# Tuning a minibinder against a mycobacterial NlpC/P60 protein

The target was an NlpC/P60 domain-containing protein from Mycobacterium, and the starting binder was an 81-residue helical miniprotein.

Target sequence: MARIAVKAALTRLGRPYVWGPKGPNQFDCSGLVHWAYAQAGITLGPDTYTQIHQGAPVARGHVEAGDLIFPHAGHVMLAISPTECVEAQQSGVPVKISPMPASYVARRPA

Starting binder: QAGGRRLSLPEFIARMPGLAEFFHRNGAPGPGSIMKDPAALREAKRVIRELRPVVSANFADDPEMRRLYLDELDFRWRRVQ

Backbone model:
Amino acid sequence: MARIAVKAALTRLGRPYVWGPKGPNQFDCSGLVHWAYAQAGITLGPDTYTQIHQGAPVARGHVEAGDLIFPHAGHVMLAISPTECVEAQQSGVPVKISPMPASYVARRPA
Amino acid sequence: QAGGRRLSLPEFIARMPGLAEFFHRNGAPGPGSIMKDPAALREAKRVIRELRPVVSANFADDPEMRRLYLDELDFRWRRVQ
Repeated sequence: MARIAVKAALTRLGRPYVWGPKGPNQFDCSGLVHWAYAQAGITLGPDTYTQIHQGAPVARGHVEAGDLIFPHAGHVMLAISPTECVEAQQSGVPVKISPMPASYVARRPA
Repeated sequence: QAGGRRLSLPEFIARMPGLAEFFHRNGAPGPGSIMKDPAALREAKRVIRELRPVVSANFADDPEMRRLYLDELDFRWRRVQ
């Protein structure tokens, strides 16, 4: 499931950030993660405040591809490895790969 | 008074998308941003100051979630400076 979600999210690199949408061609931060996991048959909540409660806690240092990474309560990224995430960061920044943030909470939805 | 200071956890979580939208409309840099509006800046600062004790109270028994929400408020505080 996580592998399918990660693969799906990576097909969206370069797509525009727009506040509100959940794909397939425009995303906000939680919309990208929601869309990616929908391709794997998993329905996540509509925003970060819901998504942070979905899935098992993941300890720092134990992150795997597919984990949801929350640098704060208002933002979510999708881990593609222990050291990198894919994200829709903010207006003006297309979907991109970013380094794992220095501080975060992680959740494993699948 | 800040009527949201003692919200239940479900009520607080239900209000957070509205908070995020407020900062999106008023705090994001770029074309059409109104964060250079002094009234919007004052309101953003006021909201952040008032919400910190609400976050602390609502997550008193959940230090991980408390840190996560306080980190959001700190992130937004830095953007309105």

The target site included helical residues Y49, I52 and H53, strand residues V105 and R107, and loops carrying W19, H72, A73 and G74. The binder began with its first and third helices against this surface.

All structures and binding outcomes here were computed, not measured. Each variant was built on and compared with the template, meaning the best design up to that point. Substitutions always refer to the binder.

## 1. M16F + E64Q + L68W + E72N

This combination yielded a binder predicted to grip less firmly than the template. Binder M16 had touched target Y49, while in helix 3, E64 had formed a salt bridge with R107, L68 had nestled among I52, F70, H72, A73 and V105, and E72 had hydrogen-bonded to Y49. The variant had no reliable placement, so lost charge and added bulk were both suspects.

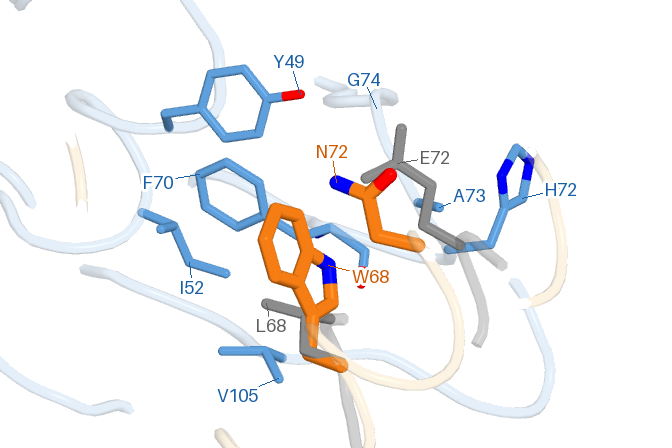
L68W and E72N near target Y49, I52 and A73, with old side chains gray, new ones orange and target residues blue. Each close-up shows one of several predicted models, with close polar atoms joined by dashes; the description keeps to bonds found in a majority of the models.

## 2. E21P + R76K + R79I

The short version: likely worse binding. The original residues had only grazed target W19, Y49, G74 and Q90, so their contacts hardly explained why the binding arrangement became uncertain. Proline may have disrupted helix 1.

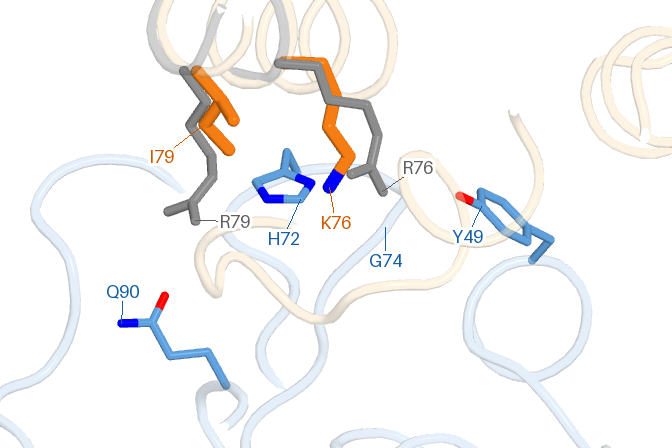
R76K and R79I, laid onto the template's pose, near target Y49, G74 and Q90.

## 3. H24E + I34S + L68A

In silico, this set looked like a major downgrade. Binder H24 had rested against target W19, loop residue I34 had no regular partner, and L68 had reached across the I52 to V105 patch. No dependable complex emerged, and the loss could not be assigned to one substitution.

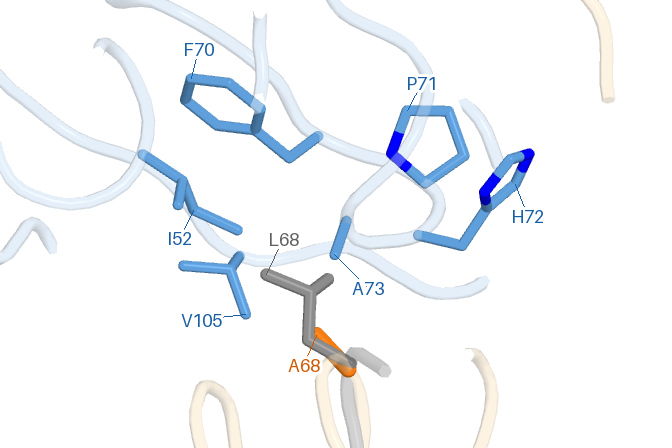
L68A beside target I52, F70, A73 and V105.

## 4. E72T

With E72T, the complex was predicted to form less readily. The glutamate had hydrogen-bonded to target Y49 and lain against H72, A73 and G74, whereas threonine left the docking unresolved. This lone change suggested that the spot favored a carboxylate, although threonine's branching also suits helices poorly.

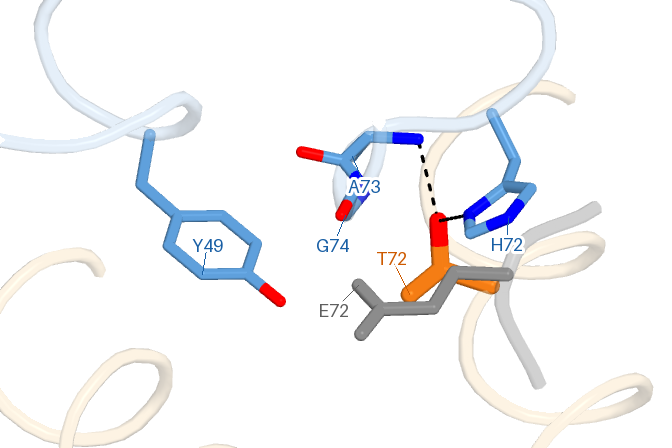
E72T beside target Y49, H72, A73 and G74.

## 5. A20M + E64I + L68H + F75N

These substitutions gave a far weaker predicted grip. They enlarged binder A20 beside target W19, removed the salt bridge to R107, and put more polar groups where L68 and F75 had met target H72. Any of these could have contributed, as the variant could not be placed with confidence.

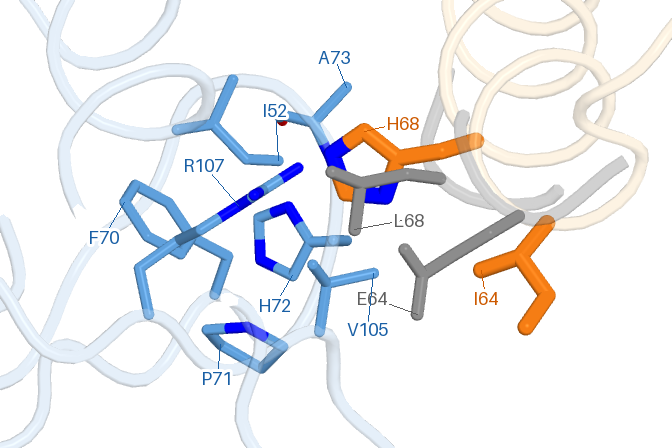
L68H and E64I near target I52, V105 and R107.

## 6. P29S

The short version for P29S: likely no change. Neither proline nor serine at this loop position kept in touch with the target, which fitted the flat result. The template stayed.

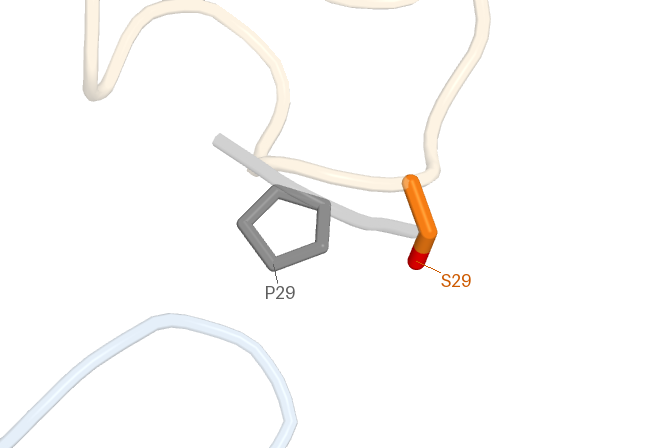
P29S, with no target residue close enough to draw.

## 7. D71A

Computationally, D71A looked like an upgrade, and it became the template. Both side chains lay against target H72 from helix 3. Alanine may have helped by stabilizing the helix, or by avoiding the cost of stripping water from a charge that had no salt-bridge partner.

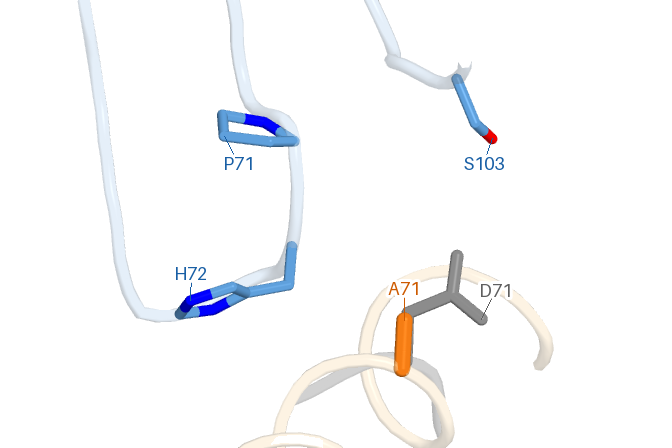
D71A near target P71, H72 and S103.

## 8. P29S + M65L + E72D

With these changes, the modelled complex formed far more readily, and all were carried forward. Binder D72 kept the hydrogen bond to target Y49, though it lost glutamate's bond to the G74 backbone. L65 only brushed I52, where methionine had sat more closely, and S29 skimmed W19.

Elsewhere, binder E21 and P31 gained hydrogen bonds to target W19 and Q90, while M16 lost its backbone bond to Y49. The shorter carboxylate may have let the binder settle differently. P29S had been neutral alone, but the other two were never separated.

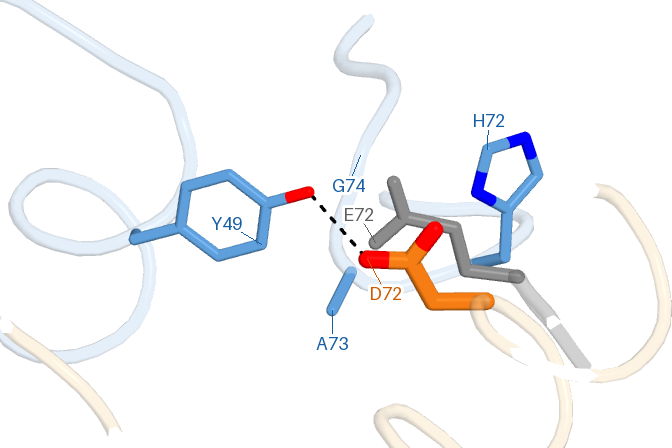
E72D beside target Y49, H72, A73 and G74.

## 9. P17L + L68A

This pair yielded a binder expected to grip more firmly, and it became the template. In helix 1, L17 reached target D47 as well as proline's old partner, Y49. A68 gave up most of leucine's contacts but kept the backbone hydrogen bond to target A73.

Binder F59 and L65 settled against target H53 and I52, and D72 bonded to the G74 backbone, although links to Q90, V105 and S103 were lost. Since L68A also appeared in variant 3, a large side chain here was evidently dispensable in at least this setting.

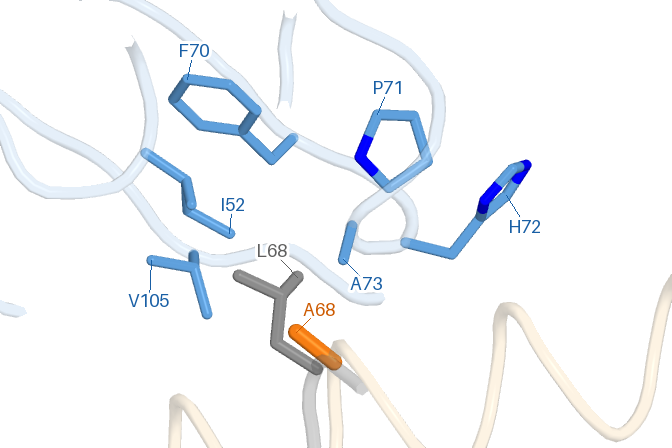
L68A beside target I52, H72, A73 and V105.

## 10. E21K

In brief, E21K likely made no difference, and it was not kept. Lysine leaned on target W19 as glutamate had, suggesting that the sign of the charge mattered little. Binder Y69 gained contact with target H53, while D72 lost its bond to G74.

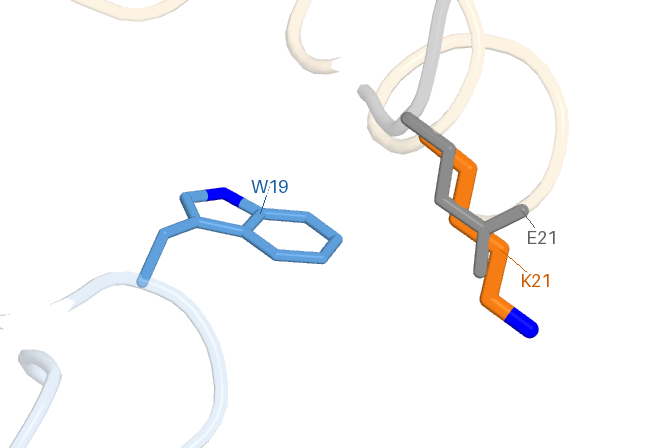
E21K beside target W19.

## 11. L9N + H24V + P31L

Checked in silico, this trio looked like a downgrade. Binder N9 lost leucine's contact with target H53, V24 still touched W19, and L31 added a backbone hydrogen bond to Q90. Poorer packing from helix 1 may have outweighed that bond and a regained contact between binder E64 and target V105.

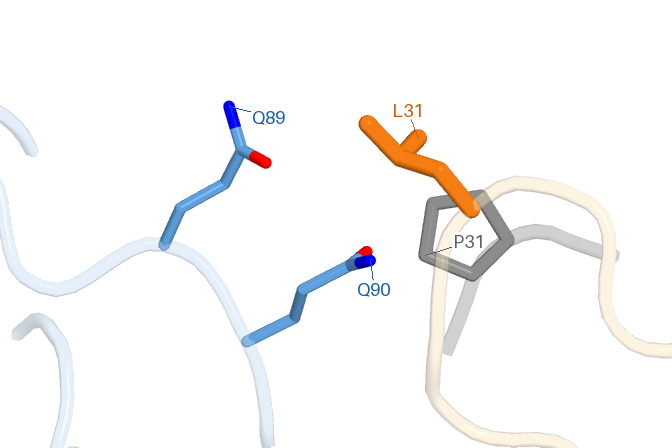
P31L near target Q89 and Q90.

## 12. E21R + F23H + P31R + L41R

The complex was predicted to form more readily with this set, which became the template. Binder P31 had simply rested on target Q90, whereas R31 hydrogen-bonded to Q89 and, through its backbone, to Q90. R21 stayed against W19, and positions 23 and 41 remained off the interface. Arginine's reach to a polar partner was a plausible source of the gain, though untested alone.

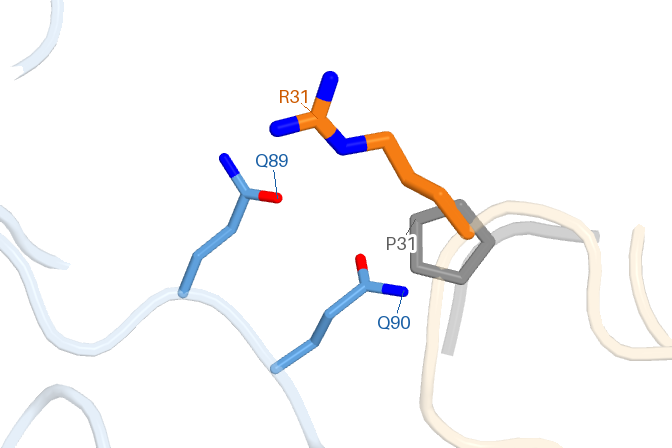
P31R near target Q89 and Q90.

## 13. H24L + D72L

These substitutions produced a much weaker computed grip, with no trustworthy docking. Binder H24 had touched target W19, and D72 had hydrogen-bonded to Y49 and the G74 backbone. Leucine's side chain cannot make those bonds, which fitted the carboxylate preference suggested by E72T, though H24L may have contributed.

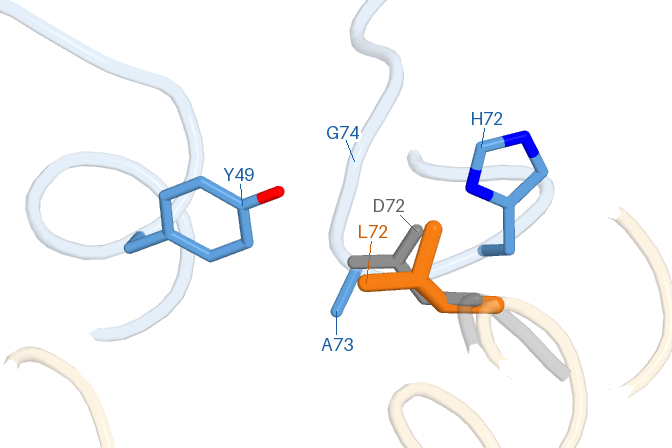
D72L beside target Y49, H72, A73 and G74.

## 14. L17Y + E64R + Y69A + F75D

The short version: likely far worse binding. Binder Y69 had bridged target Y49, I52 and A73 while hydrogen-bonding to H53, a job beyond alanine. The other changes altered the partners of target D47, V105 and H72. With the complex left uncertain, the missing tyrosine was only one candidate cause.

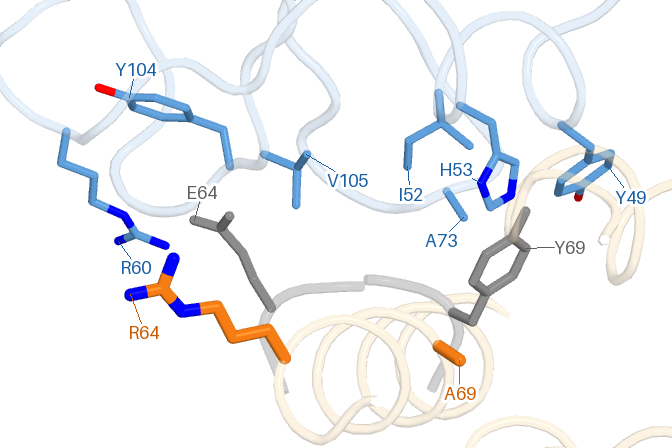
Y69A and E64R, laid onto the template's pose, near target Y49, I52, H53 and V105.

## 15. I13L + A20K + F75M

In the model, this combination looked like a large downgrade. Binder L13 added target H53 to its Y49 contact, K20 only grazed W19, and M75 still met H72. However, the binder shifted, breaking the hydrogen bonds from R31 to target Q90 and from D72 to G74. The new shapes may have pulled these polar contacts out of line.

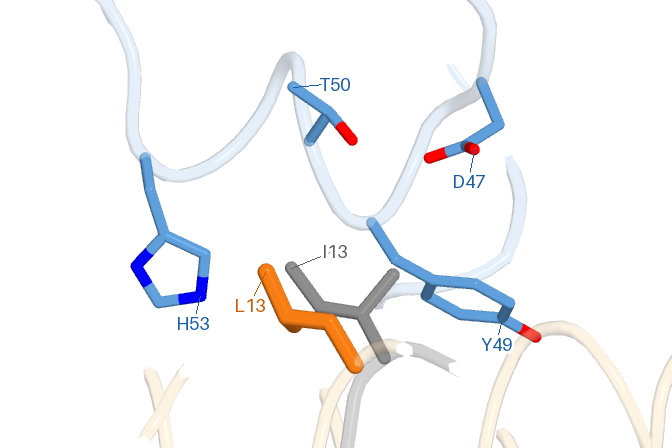
I13L near target Y49, T50 and H53.

## 16. E64A + Y69G + A71F + F75W

With these substitutions, the complex was expected to form far less readily, and its geometry was unclear. Binder E64 had touched target V105. Glycine removed Y69's ring and probably loosened helix 3, while larger aromatics at 71 and 75 may have crowded target H72.

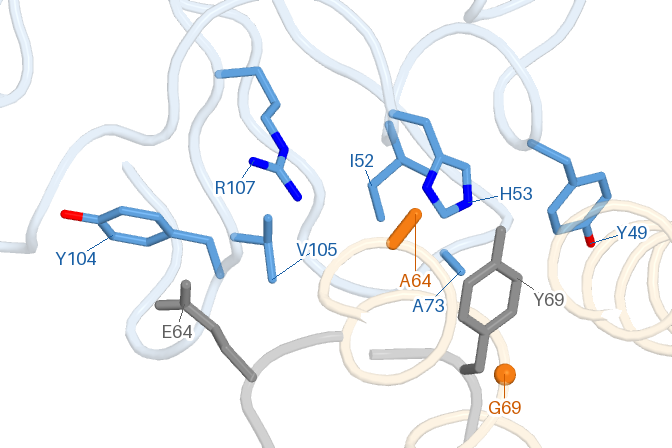
Y69G and E64A, laid onto the template's pose, near target Y49, I52, H53 and V105.

## 17. I13K + L17A + R21E

This set yielded a binder predicted to grip about as firmly, so the template stayed. Binder K13 and A17 both still touched target Y49, and E21 hydrogen-bonded to W19. Position 17 lost target D47 and A68 lost its packing against A73, at little apparent net cost.

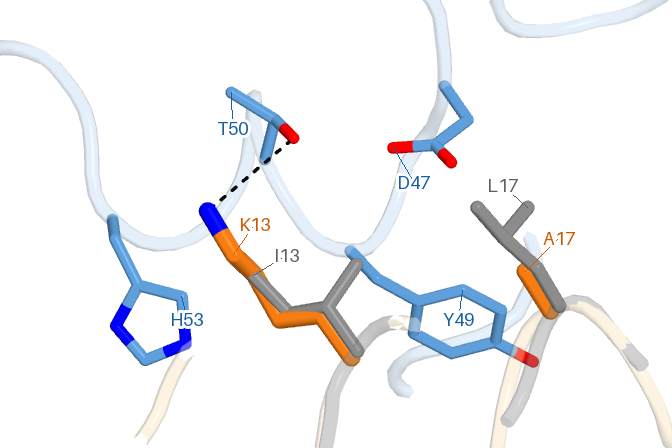
I13K and L17A near target D47, Y49 and H53.

## The resulting design

Variant 12 was the best overall, with a confidently modelled interface and far better predicted binding than the start. It carried P17L + E21R + F23H + P29S + P31R + L41R + M65L + L68A + D71A + E72D.

Final binder: QAGGRRLSLPEFIARMLGLARFHHRNGASGRGSIMKDPAARREAKRVIRELRPVVSANFADDPELRRAYLADLDFRWRRVQ

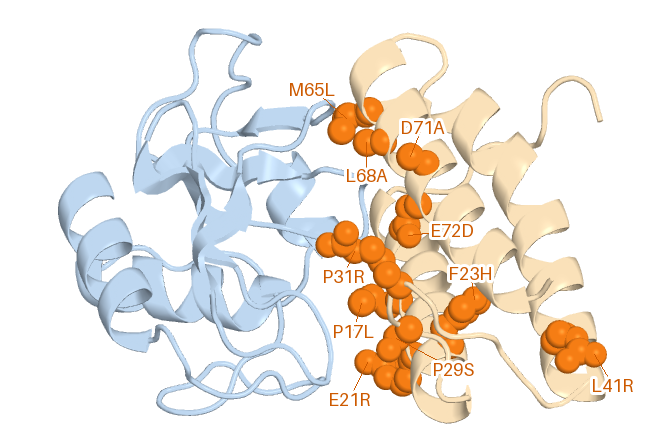
The final complex, with the target pale blue, the binder pale orange and side chains that differ from the start as orange spheres.

## What the predictions favor

The predictions favored a binder anchored by helix 3. Binder position 72 did best with a carboxylate, aspartate in the best design, bonding to target Y49 and the G74 backbone. Tyrosine at 69 spanned target Y49, I52 and H53, with L65 against I52 and F75 against H72. Alanine suited 71 and sufficed at 68, whose backbone bonded to target A73.

In helix 1, the favored design kept L9 against target H53 and H24 against W19, while positions 13, 17 and 21 allowed some variety. Arginine at loop position 31 supplied bonds to target Q89 and Q90.

The predictions argued against uncharged residues at binder position 72. They also discouraged replacing H24, Y69 or F75, or adding bulk at 20, although those changes were only ever tried alongside others.